Q: What surface of the target does this antibody Fv cover? The target is a bacterial TrpR-like protein of the YerC/YecD family.

Target: MKTQFLSNNKETKELRHAVLLLKNADEAARFFRDLLTPEEIREFGRRWSAAQLIDKGVSYRTVARQTGLSTATITRVARWLKKGMGGYALVLKRLKR

Starting Fv: VH: QVQLQESGPGLVAPSQSLSITCTVSGFSLADYGVNWVRQPPGKGLEWLGMIYWDGETDYNSALKSRLSISKDNSKSQVFLKMNSLHTDDTARYYCARIRATHLEYWGQGTTLTVSS VL: DIVLTQSPASLSASVGETVTITCRASGNIYYILAWYQQKQGKSPQLLVYYADNLADGVPSRFSGSGSGTQYSLKINSLQPDDFGSYYCQHSYGDSFTFGGGTKLEIK

In silico complex, binder last:
Amino acid sequence: MKTQFLSNNKETKELRHAVLLLKNADEAARFFRDLLTPEEIREFGRRWSAAQLIDKGVSYRTVARQTGLSTATITRVARWLKKGMGGYALVLKRLKR
Amino acid sequence: QVQLQESGPGLVAPSQSLSITCTVSGFSLADYGVNWVRQPPGKGLEWLGMIYWDGETDYNSALKSRLSISKDNSKSQVFLKMNSLHTDDTARYYCARIRATHLEYWGQGTTLTVSS
Amino acid sequence: DIVLTQSPASLSASVGETVTITCRASGNIYYILAWYQQKQGKSPQLLVYYADNLADGVPSRFSGSGSGTQYSLKINSLQPDDFGSYYCQHSYGDSFTFGGGTKLEIK
């Protein structure tokens, strides 16, 4: 599977549009609470935390300890940060502003 | 203090194999990944590949069939192996530690000459 | 794969001048662009990441900018120590690619 492919079906396009309508953290929390299960929210939160820690240069064993993610998942986050679709890097850059 | 240092054979004949070693200090290879980059004389930089903290690898697709990256965490060493050498493989070879999308710490490099 | 084209290939300037080096990508790289400085006989050193973030210890006279396919490195008030070669690099998508370099020489 190539890292450059984006889903372009109707449902995923509509979801991306819905995300763009969120105005603040409270609205995002409500939308994700309705859309995702509690376990999905926790998992996605841990992956995003791992991306931030990797960006800060935190050791990968420390990332594993702090996030509780598996070795394979952390390496996948690192690979996608390095050579993915730029989604992690874009948000990380904006956080530094 | 993070340091990386490359060592290799210096001179190798065409069609033979290369092995270059990157020795690291100031950090553990169980904690960070390492990349390989080369620079032909008077030319630019070319990324070769990397090994992640857990031993997974990524390679430059143009060179993937000839490259192998491995490591020994207990020796603090990363190994670059390249088969079927050509004179075009003459270059300075660097190892570097990645942070997210960019190469933050570099070794001083070691020169490989591929010649009869 | 997305290729990077740097311009100019070489540039002469005097101490105290301001110079701009450009890096053009063949497709959008979404700010995933770094700049490196390489002095004669030395290894590259990171200057800028994410297009405009200065690496630790890099003087503020260096600045990066750009978006989409067009990126620039600006060096204000050139110092003697700034002469050497400059490379851009991206890692967007399934590639990890350097530009061809720009040699900055003292006039």

A: A largely helical surface rich in lysine and arginine. VH covers the target's Ser59 to Arg61 and the helix from Thr71 to Lys82, while VL meets the following loop and the helix carrying Lys93. Numbering is sequential along each chain. All structures and changes in binding here are computed, not measured. Each mutant is compared with its parent, the best design so far.

Q: Does VL Phe96Tyr make this a better binder?

A: Yes, it is predicted to. This CDR-L3 ring still lies against the target's Lys82, now with a hydroxyl that may suit the polar surroundings. VH Trp47 and Thr101 gain contact with the target's Lys82 and Leu81 respectively, though VH Asp58 loses its salt bridge to Lys82. This mutant becomes the parent.

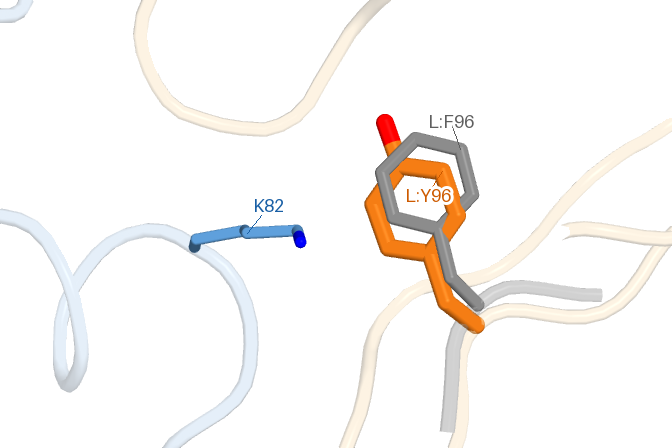
VL Phe96Tyr beside the target's Lys82, with the old side chain gray, the new one orange and the target blue. Here and below, any dashes link polar atoms that lie close in one sampled model; the text goes by what most predictions agree on, which may be fewer bonds.

Q: Are VH Asn35Tyr, Tyr52Lys and Thr57His with VL Tyr92Trp bad news for binding?

A: Yes, very bad news in the prediction, with no reliable complex. In the parent, VH Asn35 hydrogen-bonds to the target's Lys82, and VH Tyr52 rests on Thr75, Ala78 and Arg79. A lysine near that arginine could be repelled, but no single change can be blamed.

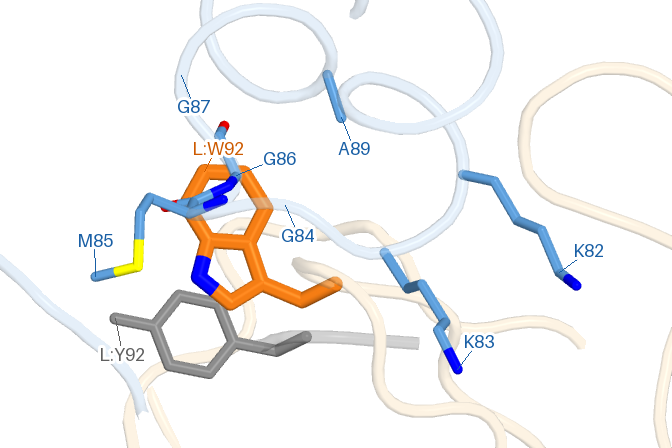
VL Tyr92Trp, overlaid on the parent's pose, near the target's Lys82 to Gly87.

Q: Before I order VH Asp31Trp, Trp53Ser and Asp58Glu with VL Tyr92Met, do they hurt binding?

A: Yes, predicted binding suffers badly, and the placement is uncertain. VH Trp53 in CDR-H2 normally spans the target's Tyr60, Arg61, Thr71 and Ile74, which serine is too small to do. VH Asp31's charge pairing with Arg61 is also given up. Either could contribute.

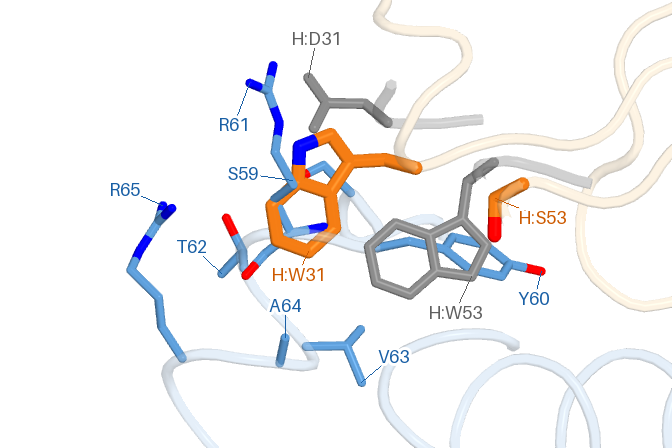
VH Trp53Ser and Asp31Trp, overlaid on the parent's pose, near the target's Ser59 to Arg65.

Q: Classify VH Ala30Trp with VL Tyr92Phe, Gly93Gln and Ser95Gln: enhancing, neutral or detrimental?

A: Enhancing, as modelled. VL Gln93 keeps the backbone hydrogen bond to the target's Gly84 and adds contact with Phe5 and Met85. VH Trp30 still touches the target's Arg61, VL Phe92 stays on Met85, and VL Gln95 only grazes Lys83. VH Asp58 and VL Asp94 now pair with Lys83, while VH Glu56 loses its salt bridge to Arg79. Better coverage of the target's loop may explain the gain, though this mutant alone cannot apportion credit. It is the new parent.

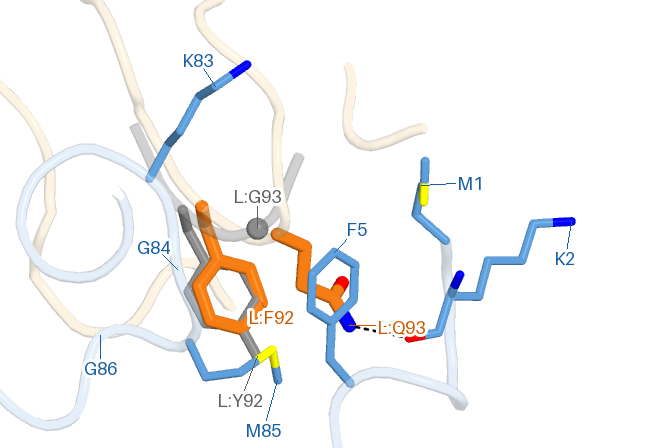
VL Gly93Gln and Tyr92Phe by the target's Phe5 and Lys83 to Gly86.

Q: I need a binder at least as good as the parent. Does VH Thr101Ser with VL Tyr49Gly, Tyr50Phe and Ser91Ile clear that bar?

A: No, it is predicted to fall far short, without a dependable pose. The changes remove two hydroxyls at hydrogen-bonding positions: VL Tyr50 bonds to the target's Asp55, and VL Ser91 to the Lys82 backbone. Those losses are plausible causes, but are not separated from the others.

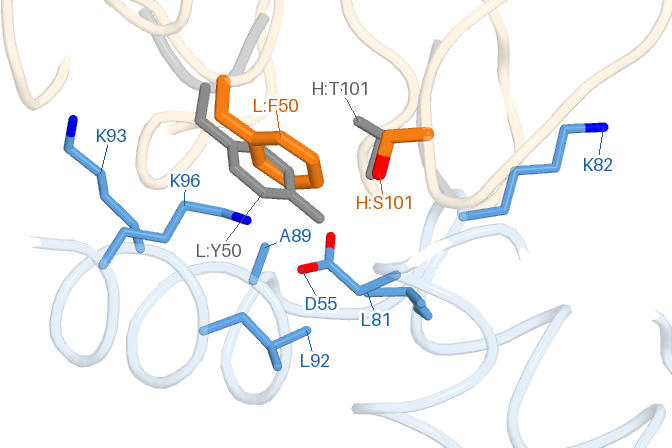
VL Tyr50Phe and VH Thr101Ser, overlaid on the parent's pose, near the target's Asp55, Lys82 and Lys93.

Q: Does VL Ser91Arg alone make a better binder?

A: No, a much worse one by prediction, with no trustworthy complex. The CDR-L3 serine sits against the target's Lys83 while bonding to the Lys82 backbone. Arginine probably cannot fit that niche, and it brings positive charge toward two lysines.

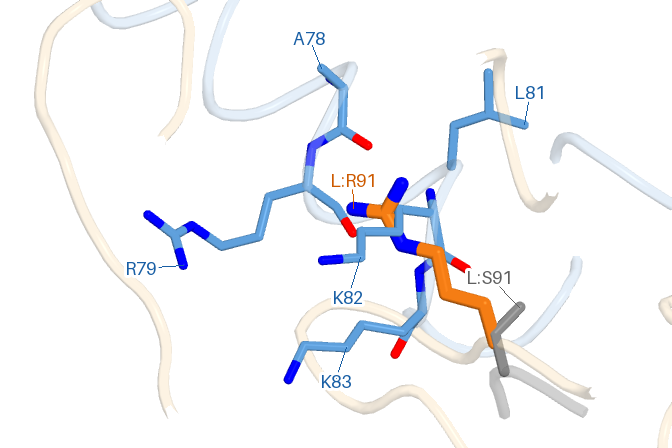
VL Ser91Arg, overlaid on the parent's pose, near the target's Lys82 and Lys83.

Q: Is VH Asp31Glu bad news for binding?

A: Yes, it is predicted to be. This CDR-H1 position still touches the target's Ser59 and bonds to the Tyr60 backbone, but its salt bridge to Arg61 becomes a simple contact. The extra methylene seems to misplace the charge.

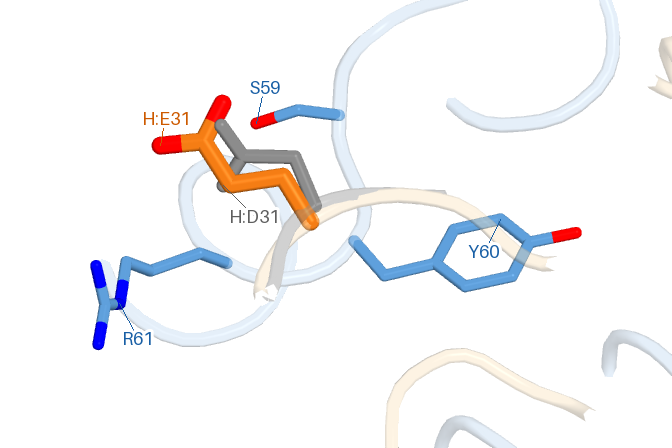
VH Asp31Glu beside the target's Ser59, Tyr60 and Arg61.

Q: Before I order VH Ser28Val and Asp31Glu with VL Ile32Val and Ser91Met, does binding suffer?

A: Yes, severely in the model, which finds no convincing pose. Besides repeating the unfavorable glutamate, this mutant replaces VL Ser91's hydroxyl and shortens VL Ile32, which lies on the target's Gly86 and Ala89. Their separate costs are unknown.

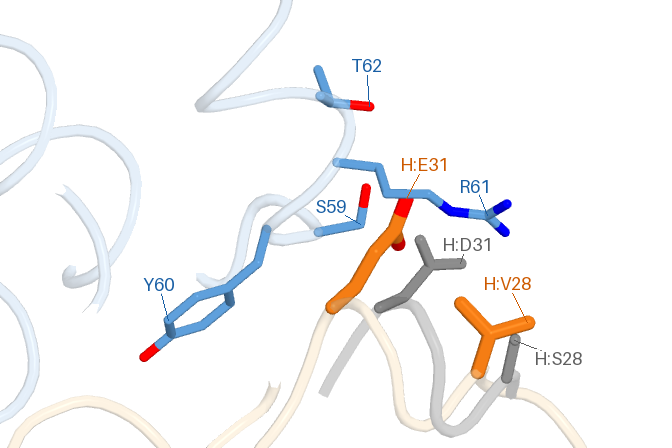
VH Asp31Glu and Ser28Val, overlaid on the parent's pose, near the target's Ser59 to Thr62.

Q: How would you classify VL Ser91Tyr?

A: Strongly detrimental to predicted affinity. The ring touches the target's Lys82 and Lys83, but the hydrogen bond to the Lys82 backbone disappears. VH Asn35 and Thr101 also lose Lys82, although VH Glu56 regains Arg79. Bulk here appears to disturb the residues gathered around that lysine.

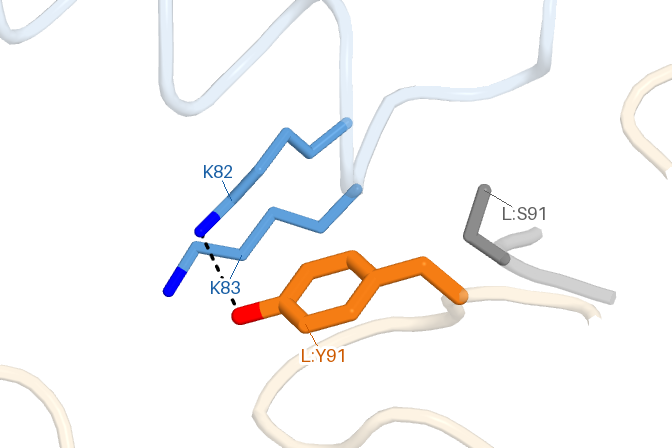
VL Ser91Tyr against the target's Lys82 and Lys83.

Q: Does reverting with VL Gln93Gly at least match the parent?

A: No, it falls far short in the prediction. Glycine bonds to the backbone of the target's Lys83 and Gly84 but cannot reach Phe5 or Met85. VL Asp94 loses its hydrogen bonds to Lys83, and VH Asn35 its bond to Lys82. This isolates the glutamine as important in this parent, perhaps by steadying CDR-L3 as well as covering nonpolar surface.

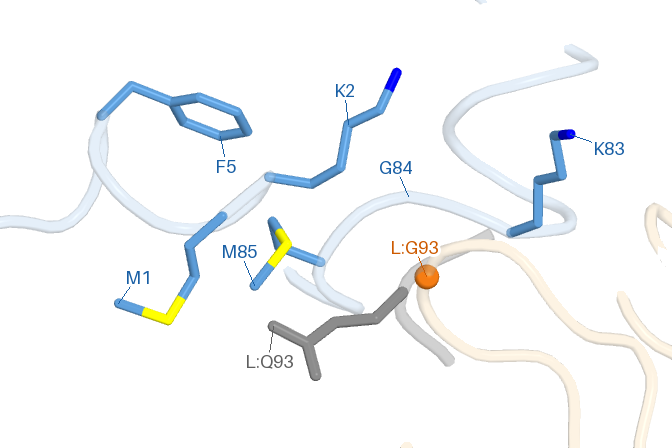
VL Gln93Gly near the target's Phe5, Lys83, Gly84 and Met85.

Q: Do VH Ser28Thr, Tyr52Phe and Asp58Val with VL Phe92Val make a better binder?

A: No, the prediction is far worse and the pose uncertain. Valine cannot replace VH Asp58's salt bridges to the target's Arg79 and Lys83, and VL Val92 offers Met85 less surface than a ring. Both are suspects, neither isolated.

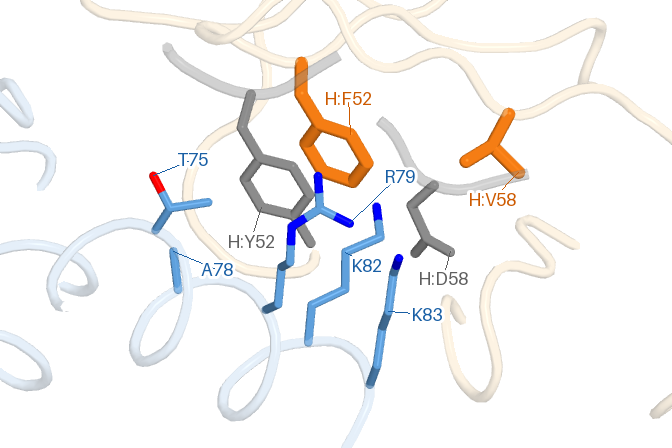
VH Tyr52Phe and Asp58Val near the target's Thr75, Arg79 and Lys83.

Q: Is VL Tyr50Val bad news?

A: Yes, predicted binding drops sharply, leaving no credible complex. This CDR-L2 tyrosine hydrogen-bonds to the target's Asp55 and Lys93 and also touches Ala89 and Lys96. Valine lacks both the reach and the hydroxyl, which likely explains the loss.

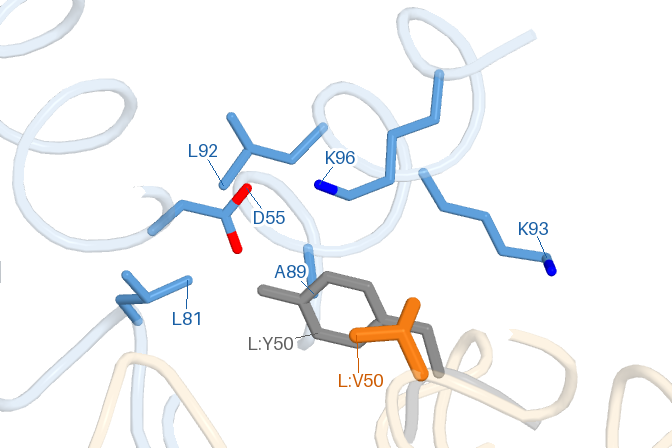
VL Tyr50Val, overlaid on the parent's pose, near the target's Asp55, Ala89, Lys93 and Lys96.

Q: Before I order VL Asp94Tyr, does it hurt binding?

A: Yes, binding is expected to suffer. The ring finds the target's Met1, Phe5, Trp80 and Gly84 and keeps a backbone bond to Lys83, but gives up the salt bridge and another hydrogen bond to that lysine. The added packing apparently does not repay them.

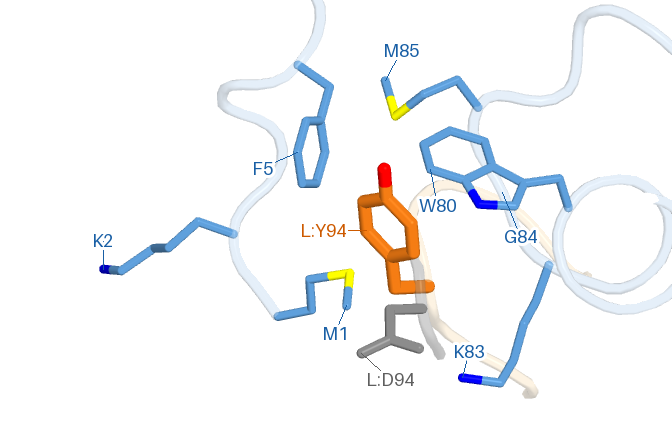
VL Asp94Tyr among the target's Met1, Phe5, Trp80 and Lys83.

Q: Is VH Asp31Gln enhancing, neutral or detrimental?

A: Strongly detrimental, as computed. Glutamine makes the same contacts with the target's Ser59, Tyr60 and Arg61 as glutamate does, again without the salt bridge. Losing the charge may add to the cost, but the contacts do not explain the size of the drop.

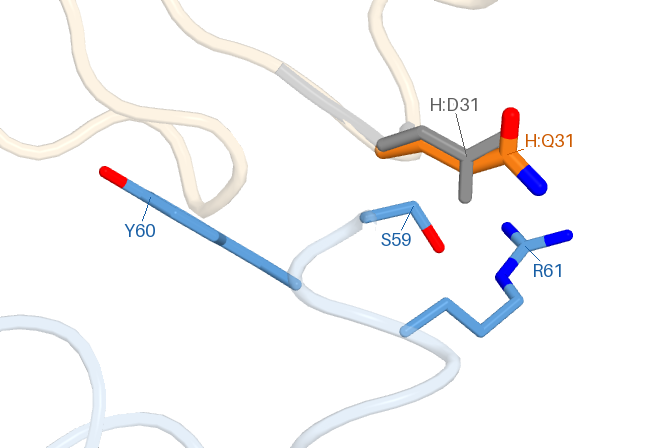
VH Asp31Gln beside the target's Ser59, Tyr60 and Arg61.

Q: Do VH Asn35His, Tyr52His and Ile98Asp with VL Tyr49Asn clear the parent's bar?

A: No, they are predicted to fall far short. VH His52 hydrogen-bonds to the target's Arg79 but leaves Thr75 and Ala78, and VL Asn49 makes no lasting contact. VH positions 35, 50 and 98 all let go of Lys82. Dismantling that lysine's surroundings probably matters, though the changes are not separated.

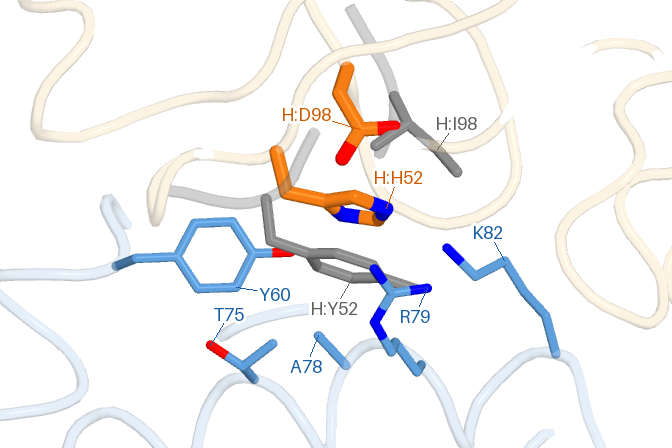
VH Tyr52His and Ile98Asp near the target's Tyr60, Thr75, Arg79 and Lys82.

Q: Does VH Asp31Tyr make a better binder?

A: No, a worse one in the prediction. Tyrosine keeps the bond to the target's Tyr60 backbone and touches Ser59 and Arg61, but forms no salt bridge. VH Trp30 and Trp53 also lose Arg61, and small gains elsewhere apparently do not compensate. The parent stays.

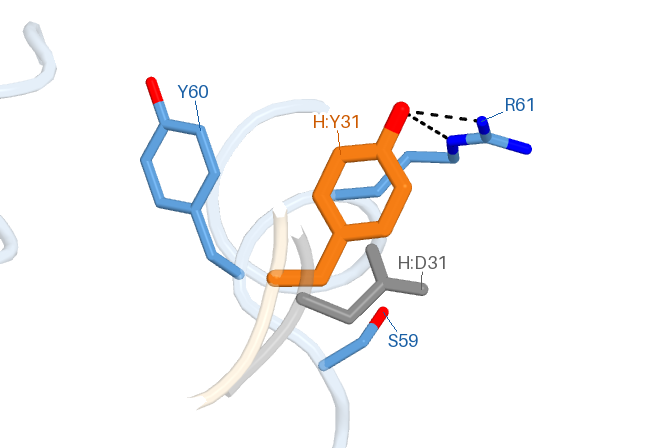
VH Asp31Tyr beside the target's Ser59, Tyr60 and Arg61.

Q: Which design is best overall?

A: The one carrying VH Ala30Trp with VL Tyr92Phe, Gly93Gln, Ser95Gln and Phe96Tyr. It is predicted to bind better than the start, with a confidently modelled interface.

Final Fv: VH: QVQLQESGPGLVAPSQSLSITCTVSGFSLWDYGVNWVRQPPGKGLEWLGMIYWDGETDYNSALKSRLSISKDNSKSQVFLKMNSLHTDDTARYYCARIRATHLEYWGQGTTLTVSS VL: DIVLTQSPASLSASVGETVTITCRASGNIYYILAWYQQKQGKSPQLLVYYADNLADGVPSRFSGSGSGTQYSLKINSLQPDDFGSYYCQHSFQDQYTFGGGTKLEIK

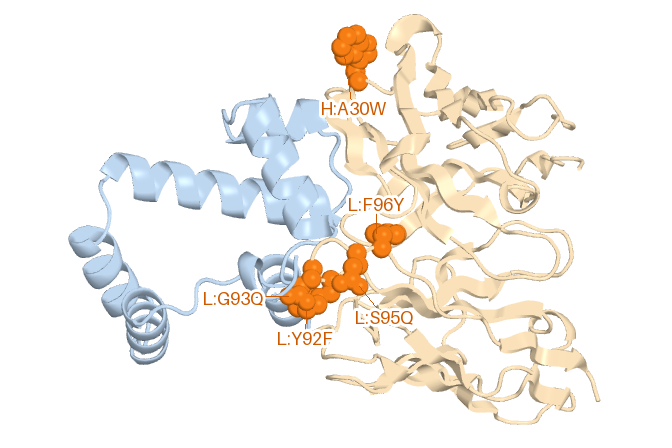
The final complex, with the target pale blue, the binder pale orange and the side chains that differ from the start as orange spheres.

Q: What does this target want from a binder?

A: The predictions favor aspartates facing its positive charges: VH Asp31 at Arg61 and VL Asp94 at Lys83, probably helped by VH Asp58 at Arg79 and Lys83. Around the target's Lys82 they favor a small, hydrogen-bonding VL Ser91 and a tyrosine at VL 96, with VH Asn35 and Ile98 left in place. They also favor VL Gln93 over the target's Phe5 and Met85, and VL Tyr50 reaching Asp55 and Lys93. VH Tyr52 and Trp53 cover the helix around Thr75, though neither is changed alone.

The predictions argue against enlarging VL Ser91, shrinking VL Tyr50 or Gln93, and trading those aspartates' salt bridges for extra packing. At VH 31, even glutamate is predicted to be a poorer fit.